# Substitutions in a nanobody against a DUF1320 protein

The target was a DUF1320 domain-containing protein from Pedobacter sp.

Target sequence: MFITKDDYLPQIKQNNLESMIQANPAILTSAEAMALDTLKSYLFDRYDTAKIFAATGTERNMHLVQCGVNLVLHLIYQRLPNHRIAPHVEAAYNETINFLERVADGKNGLDLPRRTNPKTGESQQTFRWGSEKKRSLI

Starting nanobody, numbered sequentially along the chain: QVQLVESGGGLVQPGGSLRLSCAASGFTFSSYFMNWYRQVPGQGLEWVTSISIFGSTYYADSVKGRFTVSRDNPKSTVSLQMNSLKPEDTGVYYCMALDARNLNNYHWGQGTQVTVSS

Folding the sequences together gives this model.
């Protein structure tokens, strides 16, 4: 899976995460699915999201991993009794959304696989050039 | 105004089938995760299934292989086909729409009763 348990350590200790989901992996699985789909919704027009989120280990974009973690924690905190989201979780969520909006608007380019259609481009707004490194590998 | 209206609930015998539908209006349906939850008597609200804006489906372990969620974006509907129903599936089923780009923006339907009893 794109997000692993170790990826949460910068934000939350494992015992705290397990307590928040009450040792119920379906709570975490659903939150991770929603977080990944939110990420995909911002990237889909410009990037090959299937390739990006199939990456594992060091091949993953660690900024996107952190964005995913931030979204998951926001979703999980909403399920807590009194469901007040901790200020640092709310701030990380807002920073994540701001970053993703800039990527979706084309204001930030990412060095990630670009979306292409083998016959034609899937979107007129999708960049068809890659980085110099991608072009040299072909 | 936002509306989510569930339908298709009813009384059914164990092993039977029901199909729930949720009709949505007042928002851009294709931009929302669509979810089914249920309120089981004596228990809290339980997540049942989700369908993403890209059509990917996710199921609670208790319903995998028996329930199928689908969406029809042109008609702004999400459906839940429930097969091989068990008495423990009894409850009020709620449709919930969650904005994929604003996770604080969500809407609940009013619910539809499903009763699985001999």

Every structure and binding outcome described here came from computation rather than experiment.

## 1. F33K

Against the starting design, F33K in CDR1 was predicted to make a poorer binder. Phe33 had rested against Met34, Asp37 and Thr38 on a target helix, and the mutant could not be placed reliably. Lysine's charge probably suited this partly nonpolar patch badly, despite the nearby aspartate.

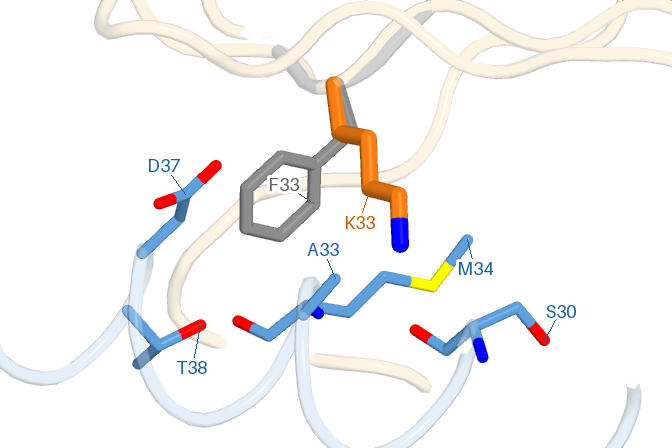
F33K overlaid on the earlier pose, with the old side chain gray, the new one orange and target residues, including Met34, Asp37 and Thr38, blue. Only one of the repeated predictions is pictured each time, with dashes for its possible hydrogen bonds; the description keeps to bonds found in a majority of the models.

## 2. S52F, L98F and N102I

Introduced together, S52F in CDR2 and L98F and N102I in CDR3 were a predicted setback for binding. Ser52 had hydrogen-bonded to target Asp37, while Leu98 grazed target Met34 and Leu75, and Asn102 grazed target Tyr93. No dependable pose emerged. Added bulk may have crowded the interface, but no single substitution could be blamed.

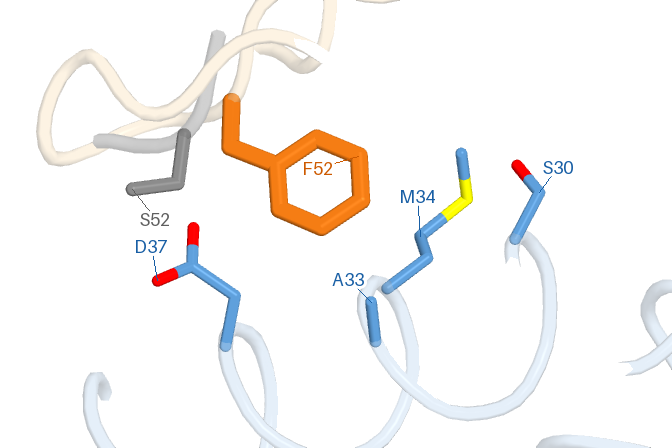
S52F beside target Ala33, Met34 and Asp37.

## 3. F54V, R101I and L103D

F54V in CDR2, with R101I and L103D in CDR3, was expected to weaken the complex greatly. Phe54 had lain against target Lys40 and Ser41, Arg101 had hydrogen-bonded to target Ser41 and Tyr42, and Leu103 had nestled against target Leu75 and Tyr93. Disturbing all these sites at once probably removed too much, and the mutant's placement was uncertain.

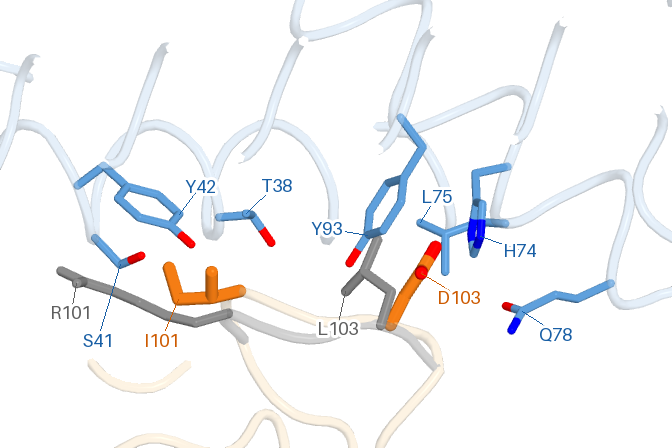
L103D and R101I overlaid on the earlier pose, near target Ser41, Tyr42, Leu75 and Tyr93.

## 4. F33P

Following F33P, predicted binding was reduced, and no clear pose was found. Proline restricts the backbone and reaches less far than phenylalanine, so it probably could not cover target Met34, Asp37 and Thr38 as Phe33 had.

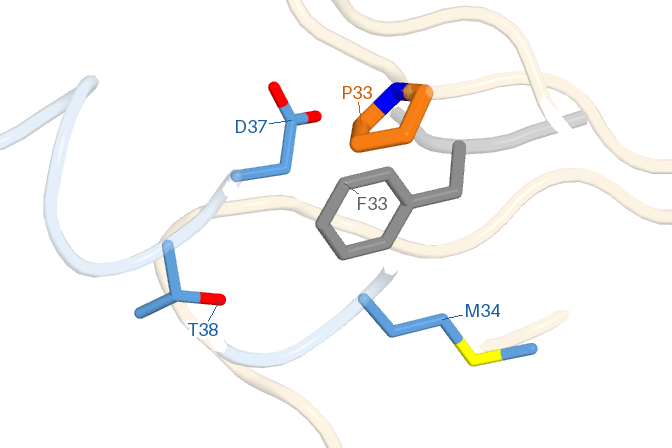
F33P beside target Met34, Asp37 and Thr38.

## 5. N104L

Compared with the starting design, N104L in CDR3 was predicted to give a weaker binder. Asn104 had formed a hydrogen bond with target His74, which a leucine side chain cannot do. That loss may have mattered, though the mutant had no trustworthy pose to inspect.

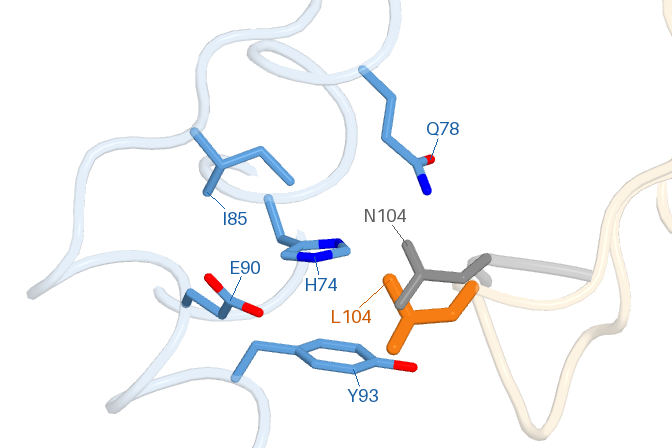
N104L near target His74, Gln78 and Glu90.

## 6. N104H

In this binder, N104H was a roughly neutral change for computed binding and was not kept. Histidine gave up the hydrogen bond to target His74, instead leaning on that residue and target Tyr93 and hydrogen-bonding to target Glu90. The gains apparently balanced the loss.

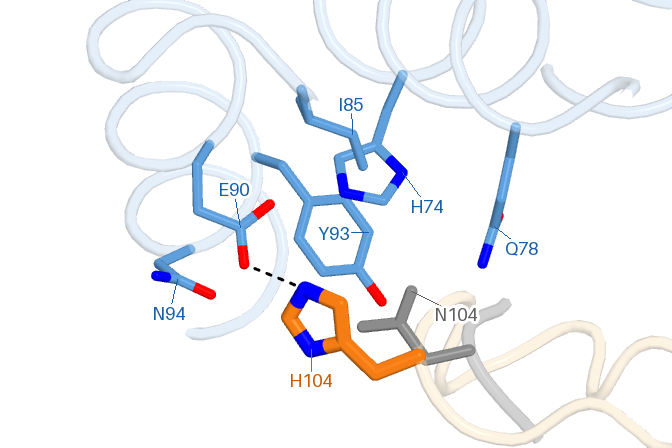
N104H among target His74, Glu90 and Tyr93.

## 7. R101F

R101F was expected to weaken the complex. Arg101 had hydrogen-bonded to the backbone of target Ser41 and lain along target Tyr42. Phenylalanine offers packing surface but no side-chain donor, a plausible reason why the mutant lacked a convincing pose.

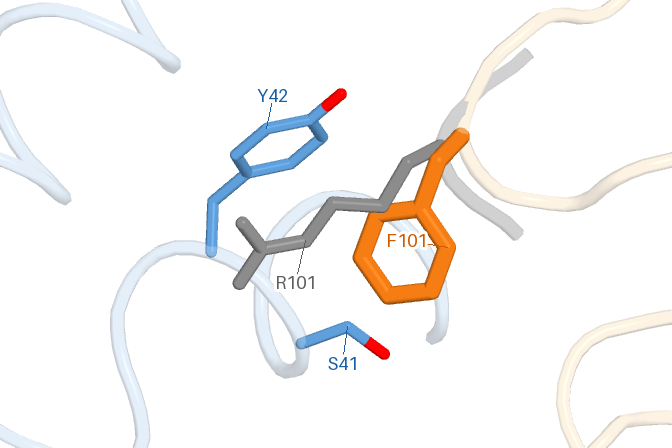
R101F beside target Ser41 and Tyr42.

## 8. F54L

After F54L, modelled binding fell and the binder's position became uncertain. The flat ring of Phe54 had covered target Lys40 and Ser41. Leucine is also nonpolar, which suggested that size or shape mattered beyond hydrophobicity.

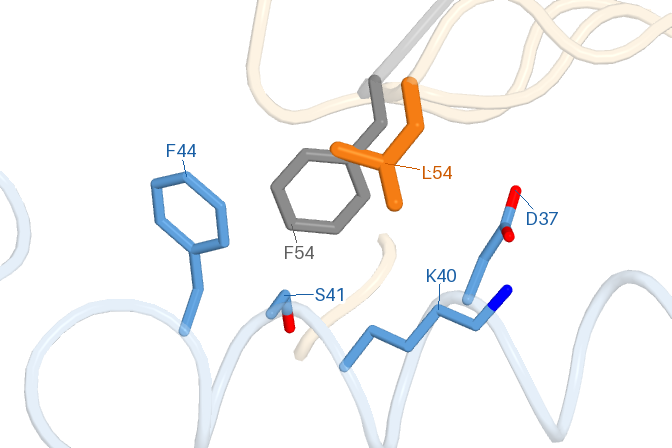
F54L near target Lys40, Ser41 and Phe44.

## 9. Y58L

Against the starting design, Y58L in CDR2 was predicted to make a far better binder, and it became the best design so far. Tyr58 had touched target Ala33, whereas Leu58 met target Thr29 in a shifted pose.

Binder Phe33 now reached target Ala33, and binder Leu103 reached target Leu71. Target Asp37 lost its hydrogen bond to binder Ser52 but gained one to the backbone of binder Ile53. The benefit may have come more from this reseating than from leucine's own contact.

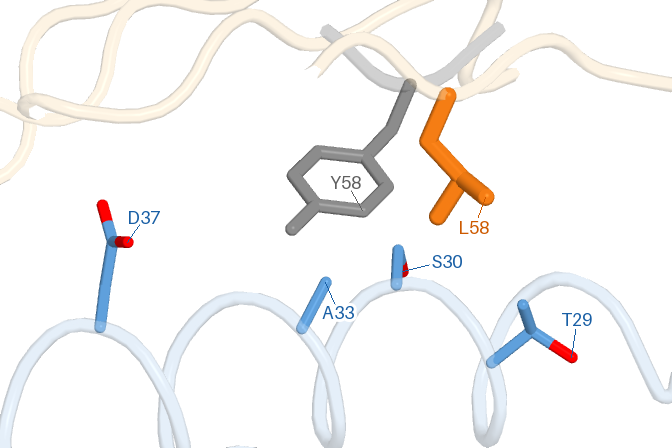
Y58L beside target Thr29, Ser30 and Ala33.

## 10. N104K

Added to the Y58L design, N104K was a large setback for predicted binding. Asn104 had hydrogen-bonded to target His74 and Gln78. Lysine instead lay against target His74 and Tyr93, with a salt bridge to target Glu90 and a hydrogen bond to target Asn94. These seemingly favorable contacts did not explain the drop.

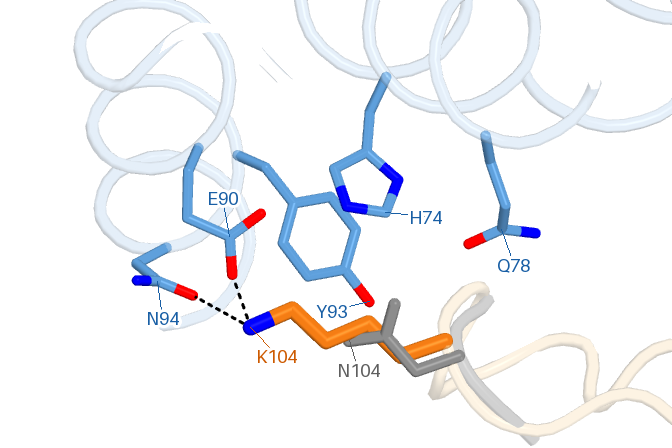
N104K among target His74, Gln78, Glu90, Tyr93 and Asn94.

## 11. F33M

F33M was expected to strengthen the complex and was carried forward with Y58L. Methionine kept the ring's contacts with target Ala33, Met34 and Asp37. Elsewhere, binder Arg101 settled against target Ser41, while the binder's framework Trp47 left target Ala26. A flexible nonpolar chain perhaps fitted the helix more comfortably.

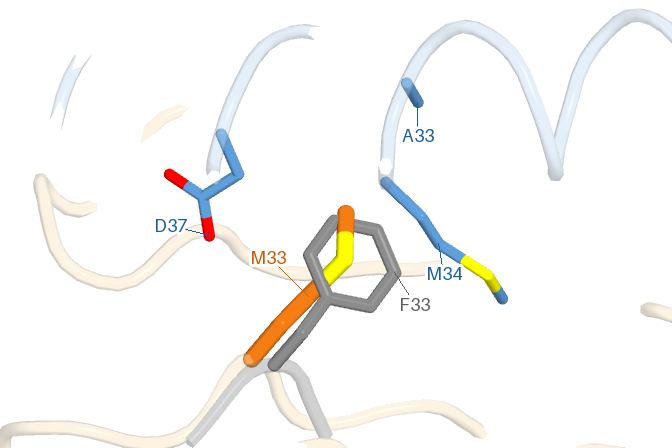
F33M beside target Ala33, Met34 and Asp37.

## 12. F54L

Following F54L in the best design so far, predicted binding was sharply reduced, with no reliable pose. Phe54 had by now engaged target Phe44 as well as Lys40 and Ser41. Losing contact between aromatic rings may have added to the cost.

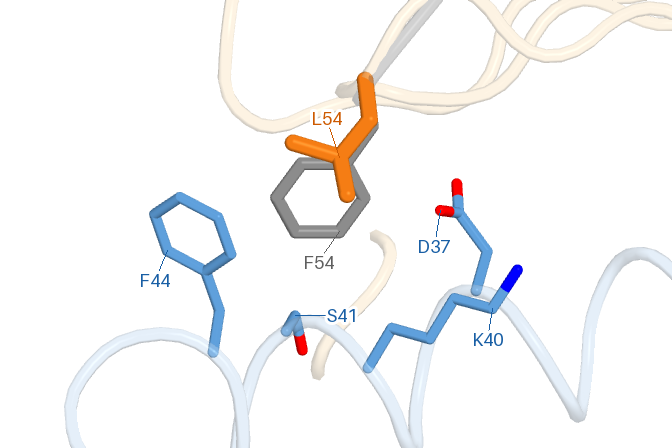
F54L overlaid on the earlier pose, near target Lys40, Ser41 and Phe44.

## 13. L103D

Against the best design so far, L103D was predicted to leave a poorer binder. Leu103 had sat against target Leu71, Leu75 and Tyr93, its backbone hydrogen-bonded to target Gln78 and Tyr93. In the mutant's different pose, Asp103 touched target Ile97 and made a backbone hydrogen bond to target Glu101. The original hydrophobic patch probably disfavored a charge.

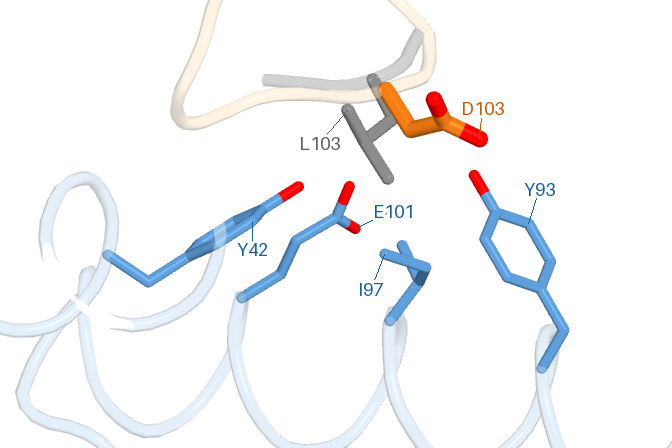
L103D near target Tyr93, Ile97 and Glu101, with the old binder overlaid on the new pose.

## 14. N102H

Introduced into this binder, N102H was about neutral for predicted binding and was not retained. Both side chains only brushed target Tyr93, so the position probably contributed little. A new contact between binder Ser52 and target Asp37 brought no evident benefit.

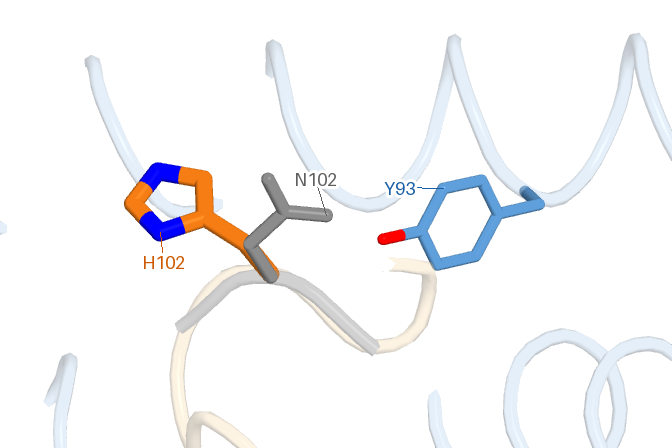
N102H beside target Tyr93.

## 15. I53F

I53F in CDR2 was expected to weaken the complex. Like isoleucine, phenylalanine touched target Asp37 and Ser41, and the backbone hydrogen bond to that aspartate remained. The contacts offered no explanation, though the larger ring may have fitted awkwardly.

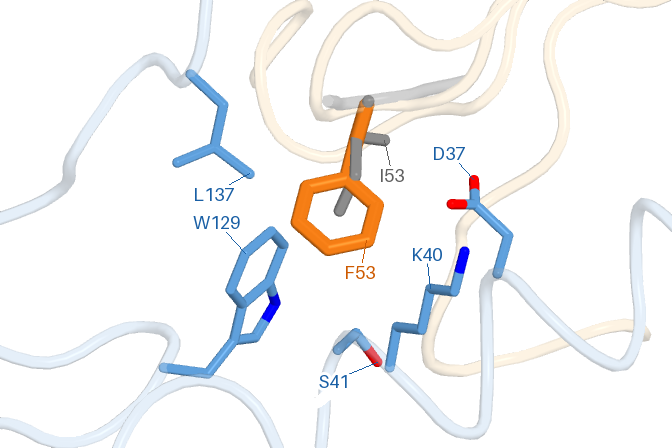
I53F near target Asp37, Lys40 and Ser41.

## 16. I53T, L58Y and N104K

Following I53T, L58Y and N104K together, predicted binding was enhanced, and all were kept. Thr53 lost contact with target Ser41 but added a side-chain hydrogen bond to target Asp37 alongside the backbone one. Leu58 had come to barely reach target Thr29 and Ala33, whereas the restored Tyr58 pressed against target Met1 and Ala33. Lys104 again traded asparagine's hydrogen bonds for contact with target His74 and Tyr93 and a salt bridge to target Glu90. Binder Trp47 also gained target Ala26 and Thr29, and binder Ser52 met target Asp37.

No substitution could be credited alone. N104K had fared badly by itself and Leu58 had earlier beaten tyrosine, so their effects probably depended on the surrounding sequence.

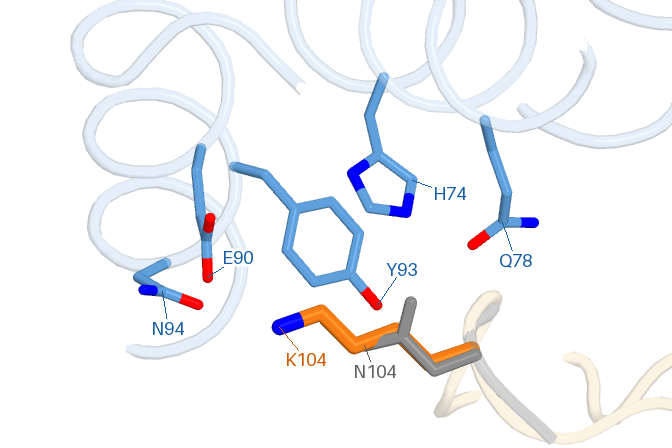
N104K beside target His74, Glu90 and Tyr93.

## What the predictions favored

The best design overall carried F33M, I53T and N104K and was predicted to bind far better than the start, with a confidently modelled interface.

Final sequence: QVQLVESGGGLVQPGGSLRLSCAASGFTFSSYMMNWYRQVPGQGLEWVTSISTFGSTYYADSVKGRFTVSRDNPKSTVSLQMNSLKPEDTGVYYCMALDARNLKNYHWGQGTQVTVSS

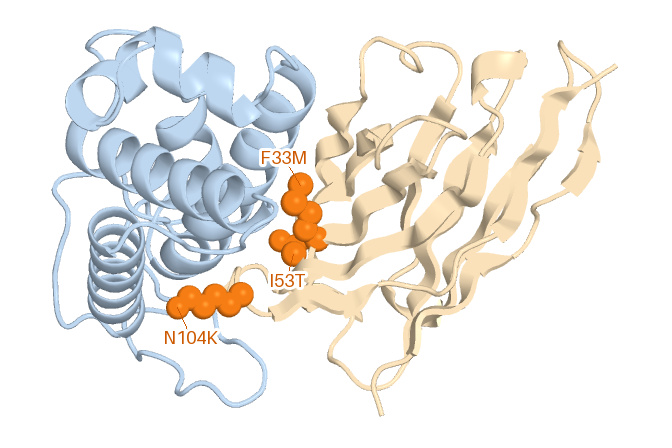
The final complex, with the target pale blue, the binder pale orange and side chains differing from the start as orange spheres.

Along the target helix bearing Asp37, the predictions favored a sizeable nonpolar residue at binder position 33, preferably methionine, and an aromatic ring at 54. Binder Arg101 supplied hydrogen bonds to target Ser41 and Tyr42, while binder Leu103 suited the hydrophobic patch of target Leu71, Leu75 and Tyr93. Binder Trp47 and the backbone of Ala100 also made contact but were never varied.

A small hydrogen-bond donor at binder position 53 and a positive charge at 104 were favored only in combination, alongside Tyr58. The predictions argued against lysine or proline at 33, phenylalanine at 53 or 101, leucine at 54 or 104, aspartate at 103, and introducing Lys104 on its own.